Q: What are the two sequences?

A: The target is a STAS/SEC14 domain-containing protein from Thalassotalea, possibly one domain of it: MNKQFSAHGYCEIEVADNIIYIDAFGPWNEEYFEILHQKLMATRGLVDQNNFGVYLQPKGEAIATVNGVTKHTAFLMQSKVKVVAINLSECDTKFVTKDLCARIYTSCDIKHQFFDDKDQAQAWLGSFIQTVD

The starting design is a 65-residue helical minibinder: SKKEREELIKEIKKKLDEIEARGKIENEIEKIFLQNALPALINGPDDEEFRKLKERIRRVLRKLQ

Folding the sequences together gives this model.
């Protein structure tokens, strides 16, 4: 009864070659991050926990509520993610979103880089994430 | 970079111009945008244009909700 708001935004997640690919459609509230975190926890058996990366493609108005940022930062502080590549090519709020992402990842001491091209982002991730069987 | 700073300012000004012309914040998305824009300006260079934008954002958040 007192849950006034459902999740805003949604994501689509795929896993391949120790990389978690996230298409994240903004804007995002804390309820969205609860769902995102549950989905990410479900992927942990699909990647090498000591050698995985994330490809993030923020889309639309890819911005977050203050409480959402706090919740996501706390989750990432517990993460073993090695590197994150952020492709801003479909983001409508590129420069605000770039600052937002940089703050979150820097505060968690997570290596990250921004791109406008998926192939370049994947190549960069590949330089850190071993795919040899 | 200087070009990225110019684009950030342009992005923020466009949203502020829309809100001020309407005389109110239309929805939660616009409020979230402004709340995200403030930190981006605070961490930027200490110049008059950034200072003016921060004050415009604060005024809009106080008065046009």
């Amino acid at each position: 009864m007192n849950k006034q708001f459902s999740a805003h935004g949604y994501c689509e997640i795929e896993v391949a070659d120790n990389i978690i690919y996230i298409d994240a459609f903004g804007p995002w509230n804390e309820e969205y991050f609860e769902i995102l975190h549950q989905k990410l926890m479900a992927t942990r058996g699909l990647v090498d926990q000591n050698n995985f990366g994330v490809y993030l493609q923020p889309k639309g108005e890819a911005i977050a509520t203050v409480n959402g940022v706090t919740k996501h930062t706390a989750f990432l502080m517990q993460s073993k993610v090695k590197v994150v590549a952020i492709n801003l090519s479909e983001c409508d709020t590129k420069f605000v979103t770039k600052d937002l992402c940089a703050r979150i990842y820097t505060s968690c001491d997570i290596k990250h880089q921004f791109f406008d091209d998926k192939d370049q982002a994947q190549a960069w991730l590949g330089s850190f994430i071993q795919t040899v069987d | 970079s200087k070009k990225e700073r110019e684009e950030l300012i342009k992005e923020i000004k466009k949203k502020l111009d829309e809100i001020e012309a309407r005389g109110k914040i239309e929805n939660e998305i616009e409020k979230i945008f402004l709340q995200n824009a403030l930190p981006a300006l605070i961490n930027g260079p200490d110049d008059e244009e950034f200072r003016k934008l921060k004050e415009r954002i604060r005024r809009v958040l106080r008065k046009l909700q």

All structures and binding effects here are computed, not measured.

Q: Where does the binder sit?

A: Its first helix lies against the target's Thr93 to Lys98, where a loop runs into a helix. Its second reaches the target's loop residues Pro27, Glu61 and Ile63 to Thr65, as well as Thr93, Val96, Asp99 and Arg103. Each mutant is compared with the working design, the best so far.

Q: What do Ile12Leu and Ile32Gln do to the binder?

A: The mutant ranks far lower and has no reliable pose. Ile12 only grazes the target's Val96, whereas Ile32 rests on Ile63, Ala64 and Thr65. Polar glutamine may suit that patch poorly, though neither mutation is tested alone.

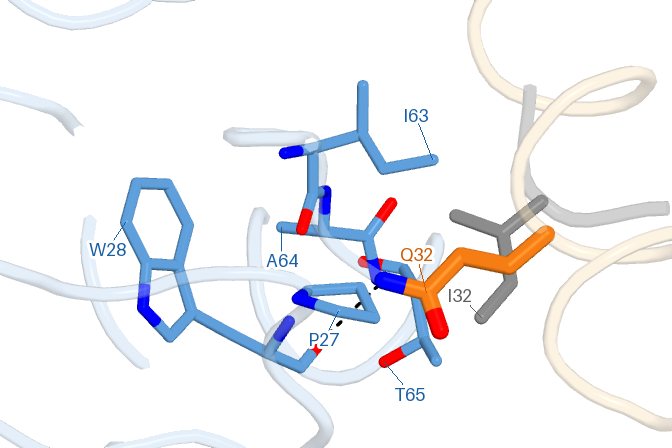
Ile32Gln near the target's Ile63, Ala64 and Thr65, with the old side chain gray, the new one orange and target residues blue. Here and below, any dashes link polar atoms that lie close in one sampled model; a bond that most other predictions lack is treated as absent in the text.

Q: And Ile12Tyr with Pro39Gln?

A: The predicted effect is negative, and the binder's placement becomes uncertain. Tyrosine adds bulk near the target's Val96, while glutamine replaces a rigid ring lying against Arg103. Either could be responsible.

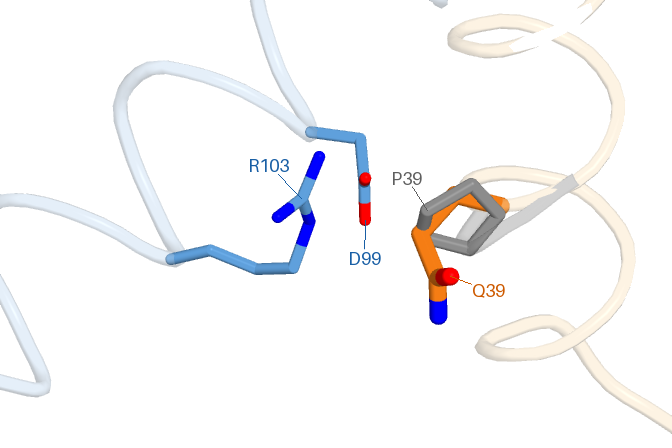
Pro39Gln near the target's Asp99 and Arg103.

Q: How about Ala40Val?

A: It ranks lower, without a dependable pose. Ala40, in the second helix, sits against the target's Asp99. Branched valine may crowd that spot, and it also favors helices less than alanine does.

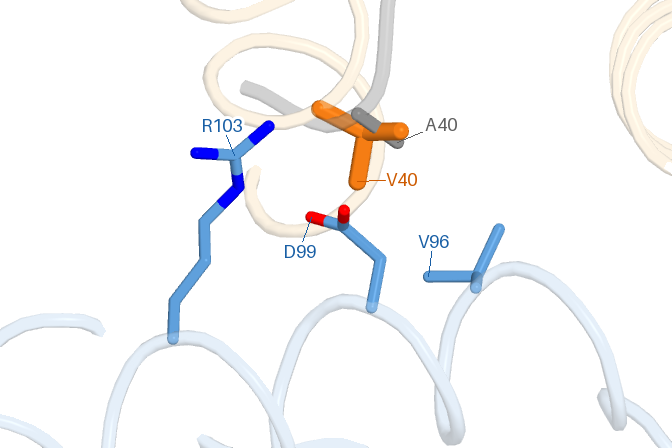
Ala40Val near the target's Val96, Asp99 and Arg103.

Q: What about Ile29Met with Phe33Leu?

A: The predicted effect is strongly negative, with no clear pose. Ile29 meets the target's Pro27 and Glu61, and Phe33 spans Ile63, Thr93 and Val96. Leucine may cover that largely nonpolar surface less well, but methionine could share the blame.

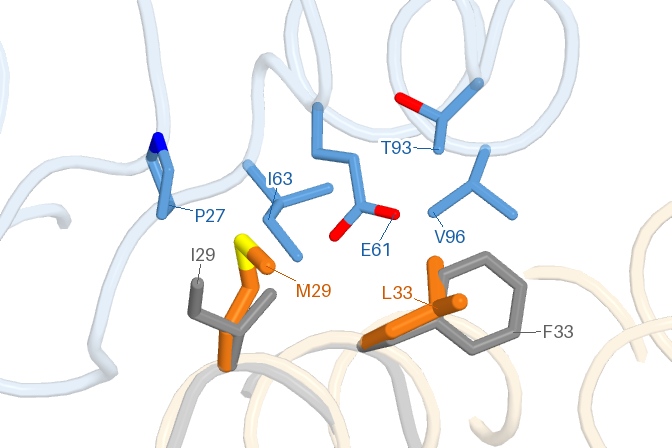
Ile29Met and Phe33Leu with the target's Pro27, Glu61, Ile63, Thr93 and Val96.

Q: What happens with Glu11Arg and Lys31Tyr?

A: This mutant ranks far lower and cannot be placed with confidence. Lys31 has no lasting target contact, but Glu11 hydrogen-bonds to the backbone of the target's Lys94, Phe95 and Val96. A carboxylate suits the exposed amide groups at the start of a helix, and arginine probably cannot take over that role.

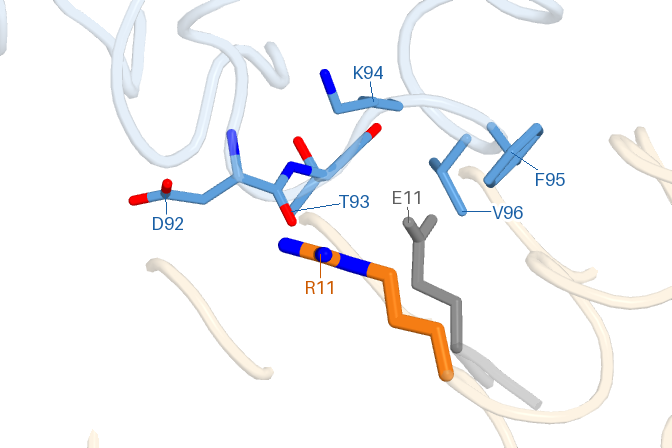
Glu11Arg, laid onto the earlier pose, near the target's Asp92 to Val96.

Q: And Glu11Arg paired with Asn36Ile?

A: The predicted effect is strongly negative, again with an uncertain pose. Besides Glu11, this removes Asn36, which touches the target's Ile63 and hydrogen-bonds to the backbone of Ala64. Isoleucine's side chain cannot form that bond.

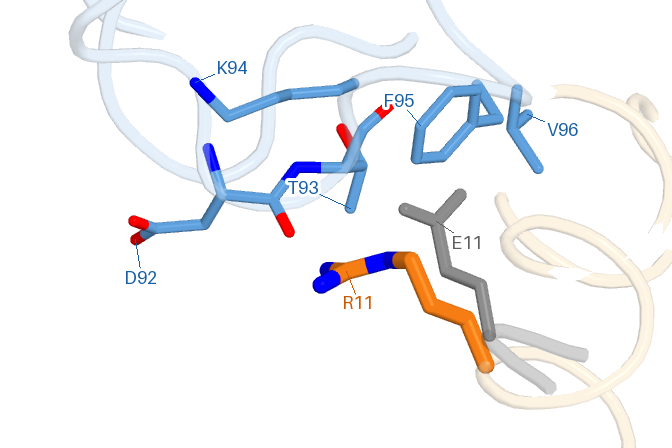
Glu11Arg, laid onto the earlier pose, beside the target's Lys94, Phe95 and Val96.

Q: What comes of Glu4Asp with Phe33Thr?

A: They rank far lower, and no convincing pose emerges. The shorter aspartate may strain the salt bridge Glu4 makes with the target's Lys98, while threonine is probably too small to replace the ring of Phe33.

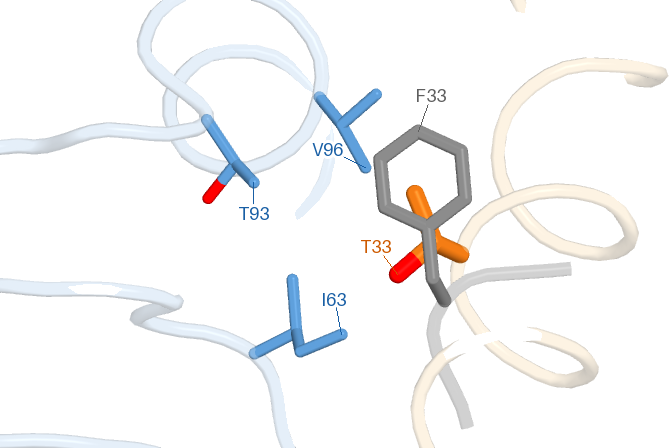
Phe33Thr near the target's Ile63, Thr93 and Val96.

Q: How do Glu4Lys and Glu7Gln fare?

A: The predicted effect is strongly negative, leaving the pose unresolved. Lysine would put a positive charge opposite the target's Lys98, plausibly turning attraction into repulsion. Glu7 lies against Phe95, and glutamine keeps its shape while dropping its charge.

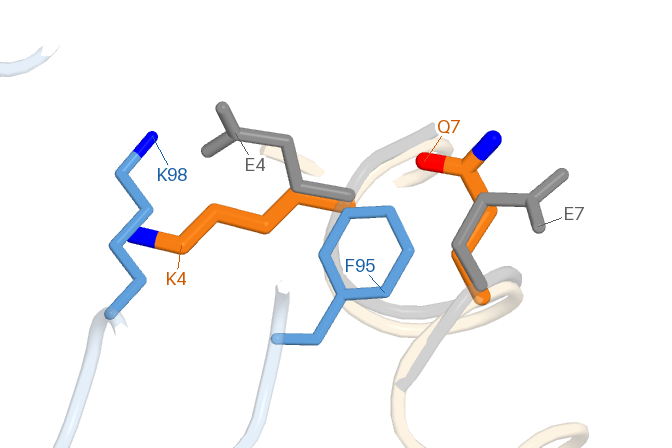
Glu4Lys and Glu7Gln near the target's Phe95 and Lys98.

Q: What does Phe33His do?

A: It ranks lower. The smaller, more polar ring still meets the target's Ile63 and Thr93 but loses Val96. The binder's Glu11 also trades its contact with Phe95 for one with Val96, and loses its backbone bonds to Lys94 and Val96. Phe33 therefore seems to help seat the neighboring helix too.

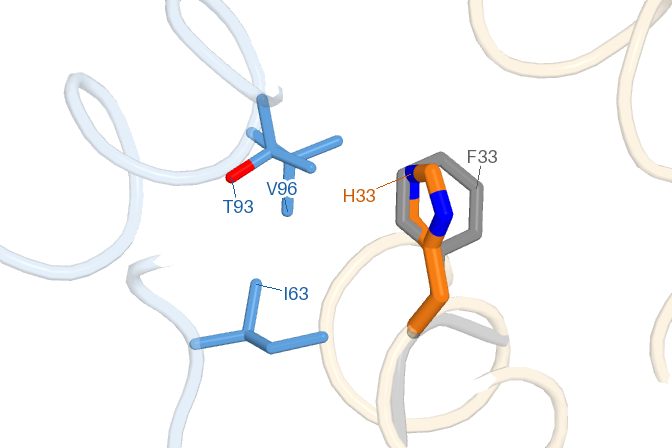
Phe33His with the target's Ile63, Thr93 and Val96.

Q: And Ile29Thr?

A: The predicted effect is strongly positive, and this becomes the working design. Threonine touches the target's Pro27 and Glu61 just as isoleucine does, so the contacts alone do not explain the gain. A smaller, partly polar side chain may sit more comfortably beside the charged Glu61.

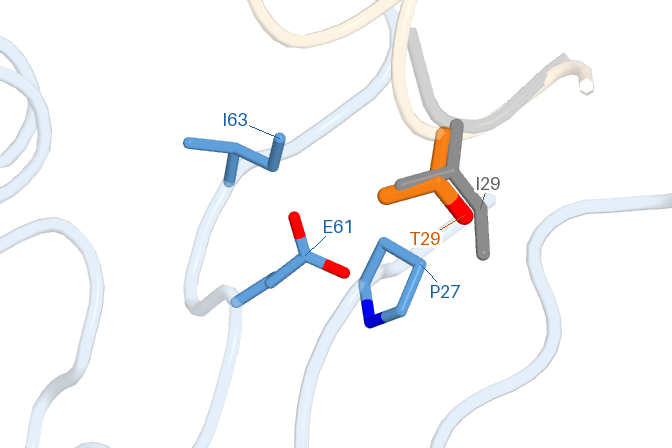
Ile29Thr with the target's Pro27, Glu61 and Ile63.

Q: What about Thr29Ile with Ala40Gly?

A: The mutant ranks far lower. The restored isoleucine keeps the target's Pro27 but loses Glu61, and glycine only brushes Asp99 and Arg103, whereas alanine rests against Asp99. Undoing the previous gain could account for much of the drop, so glycine's share is unclear.

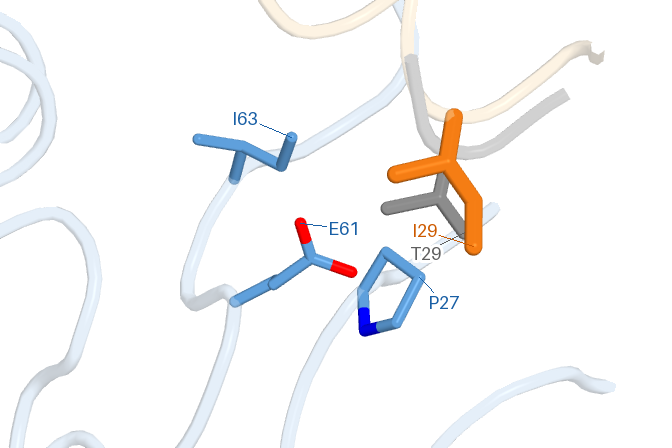
Thr29Ile with the target's Pro27, Glu61 and Ile63.

Q: How do Glu11Lys and Asn36Lys turn out?

A: Their predicted effect is strongly negative, with no trustworthy pose. Both replace side chains that hydrogen-bond to the target's backbone, around Phe95 and at Ala64. Lysine cannot accept hydrogen bonds, which probably matters at position 11, as it does for arginine.

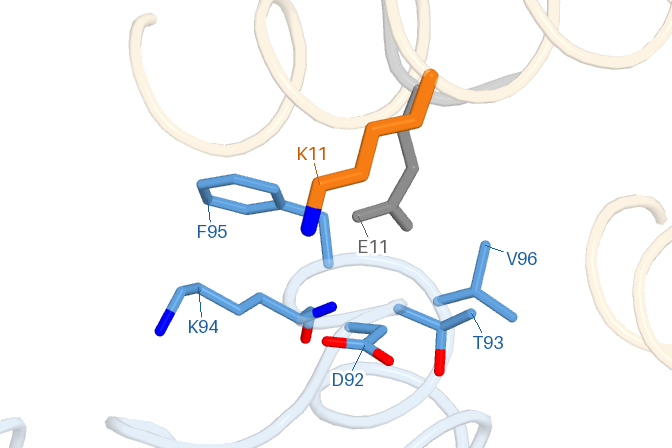
Glu11Lys, laid onto the earlier pose, near the target's Asp92 to Val96.

Q: What do Glu18Lys and Asn43His do?

A: They rank higher, and both join the working design. Position 18 has no steady target contact either way. His43, unlike the asparagine, lies against the target's Arg103. That added contact may explain the gain, although the charge reversal at 18 could contribute.

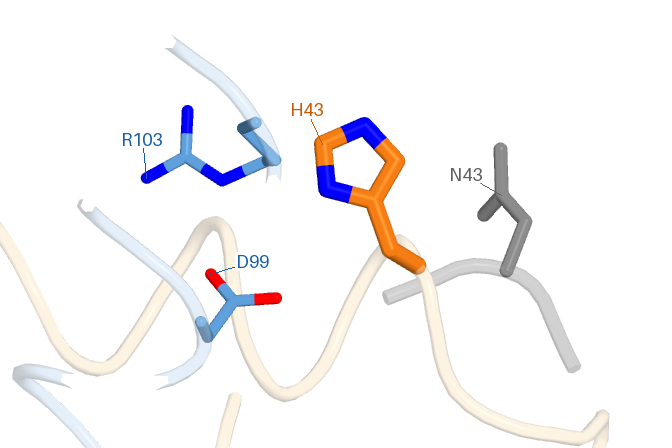
Asn43His near the target's Asp99 and Arg103, with the old binder laid onto the new pose.

Q: And Thr29Ser with Ile32Val?

A: The predicted effect is negative. Serine hydrogen-bonds to the target's Glu61 but gives up threonine's packing against it and Pro27. Valine still meets Ile63, Ala64 and Thr65. Each mutation removes a carbon, and the new bond may not make up for a looser fit.

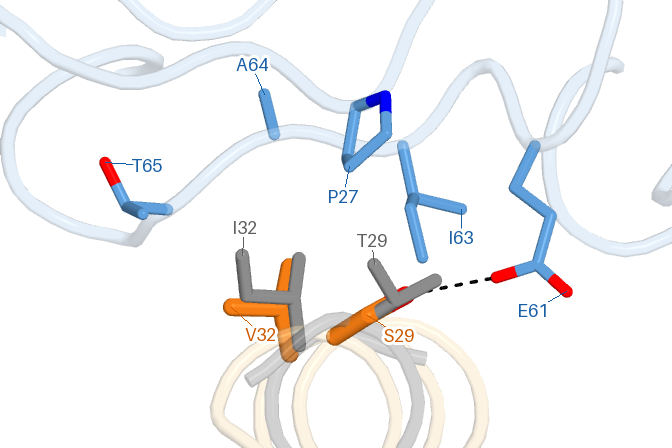
Thr29Ser and Ile32Val with the target's Pro27, Glu61, Ile63, Ala64 and Thr65.

Q: What happens with Glu28Ala?

A: The ranking is essentially unchanged, so the working design keeps Glu28. Neither side chain at this second-helix position holds a contact with the target, which fits the neutral result.

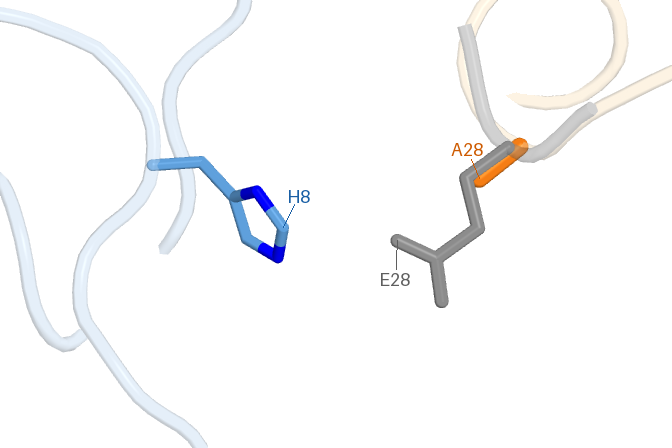
Glu28Ala with the target's His8.

Q: How about Pro39Glu with Phe50Tyr?

A: This mutant ranks higher, and both mutations are kept. Proline packs against the target's Arg103, while glutamate only grazes Arg103 and Asp99. Position 50, in the third helix, stays off the interface. The contacts do not explain the gain, though removing a proline may steady the second helix, and glutamate may suit the nearby arginine's charge.

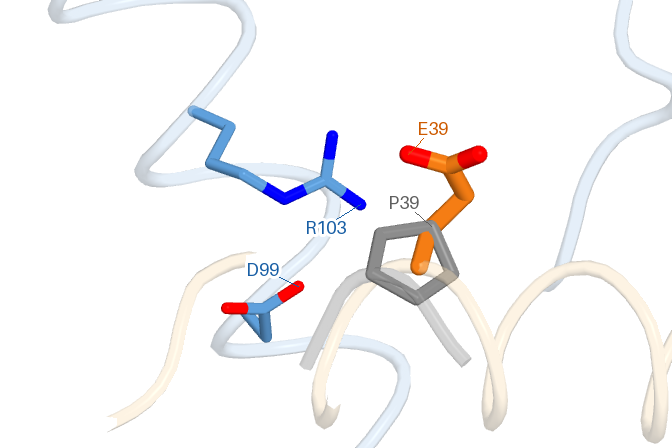
Pro39Glu near the target's Asp99 and Arg103.

Q: Which design is best overall?

A: The one carrying Glu18Lys, Ile29Thr, Pro39Glu, Asn43His and Phe50Tyr. It ranks far higher than the start, and its confidently predicted interface also includes a salt bridge from the binder's Lys15 to the target's Glu61.

Its sequence is: SKKEREELIKEIKKKLDKIEARGKIENETEKIFLQNALEALIHGPDDEEYRKLKERIRRVLRKLQ

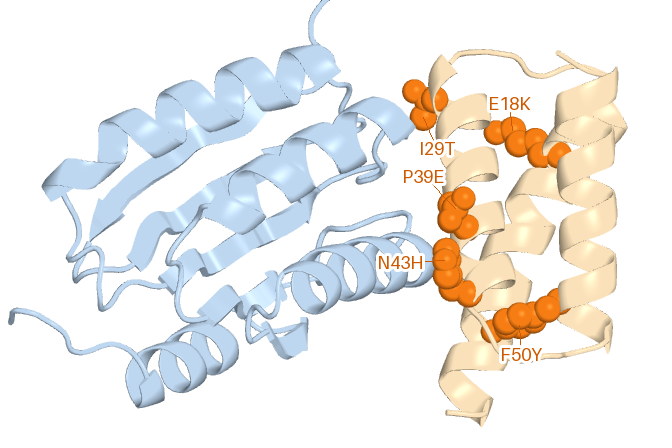
The final complex, with the target pale blue, the binder pale orange and the changed side chains as orange spheres.

Q: So what does this target want from a binder?

A: On the binder's first helix, the predictions favor Glu11 facing the target's backbone from Lys94 to Val96, Glu4 opposite Lys98, and Glu7 and Leu8 against Phe95. On the second, they favor Phe33 across the target's Ile63, Thr93 and Val96, with Ile32 and Asn36 along the loop around Ala64. Small, partly polar Thr29 suits Pro27 and Glu61, compact Ala40 suits Asp99, and His43 adds a contact with Arg103.

They disfavor positive charges at binder positions 4 and 11, smaller side chains at 32 and 33, replacing Asn36, and valine at 40. The evidence is most direct for Thr29, Phe33 and Ala40, since the other preferences rest on paired mutations or contacts alone.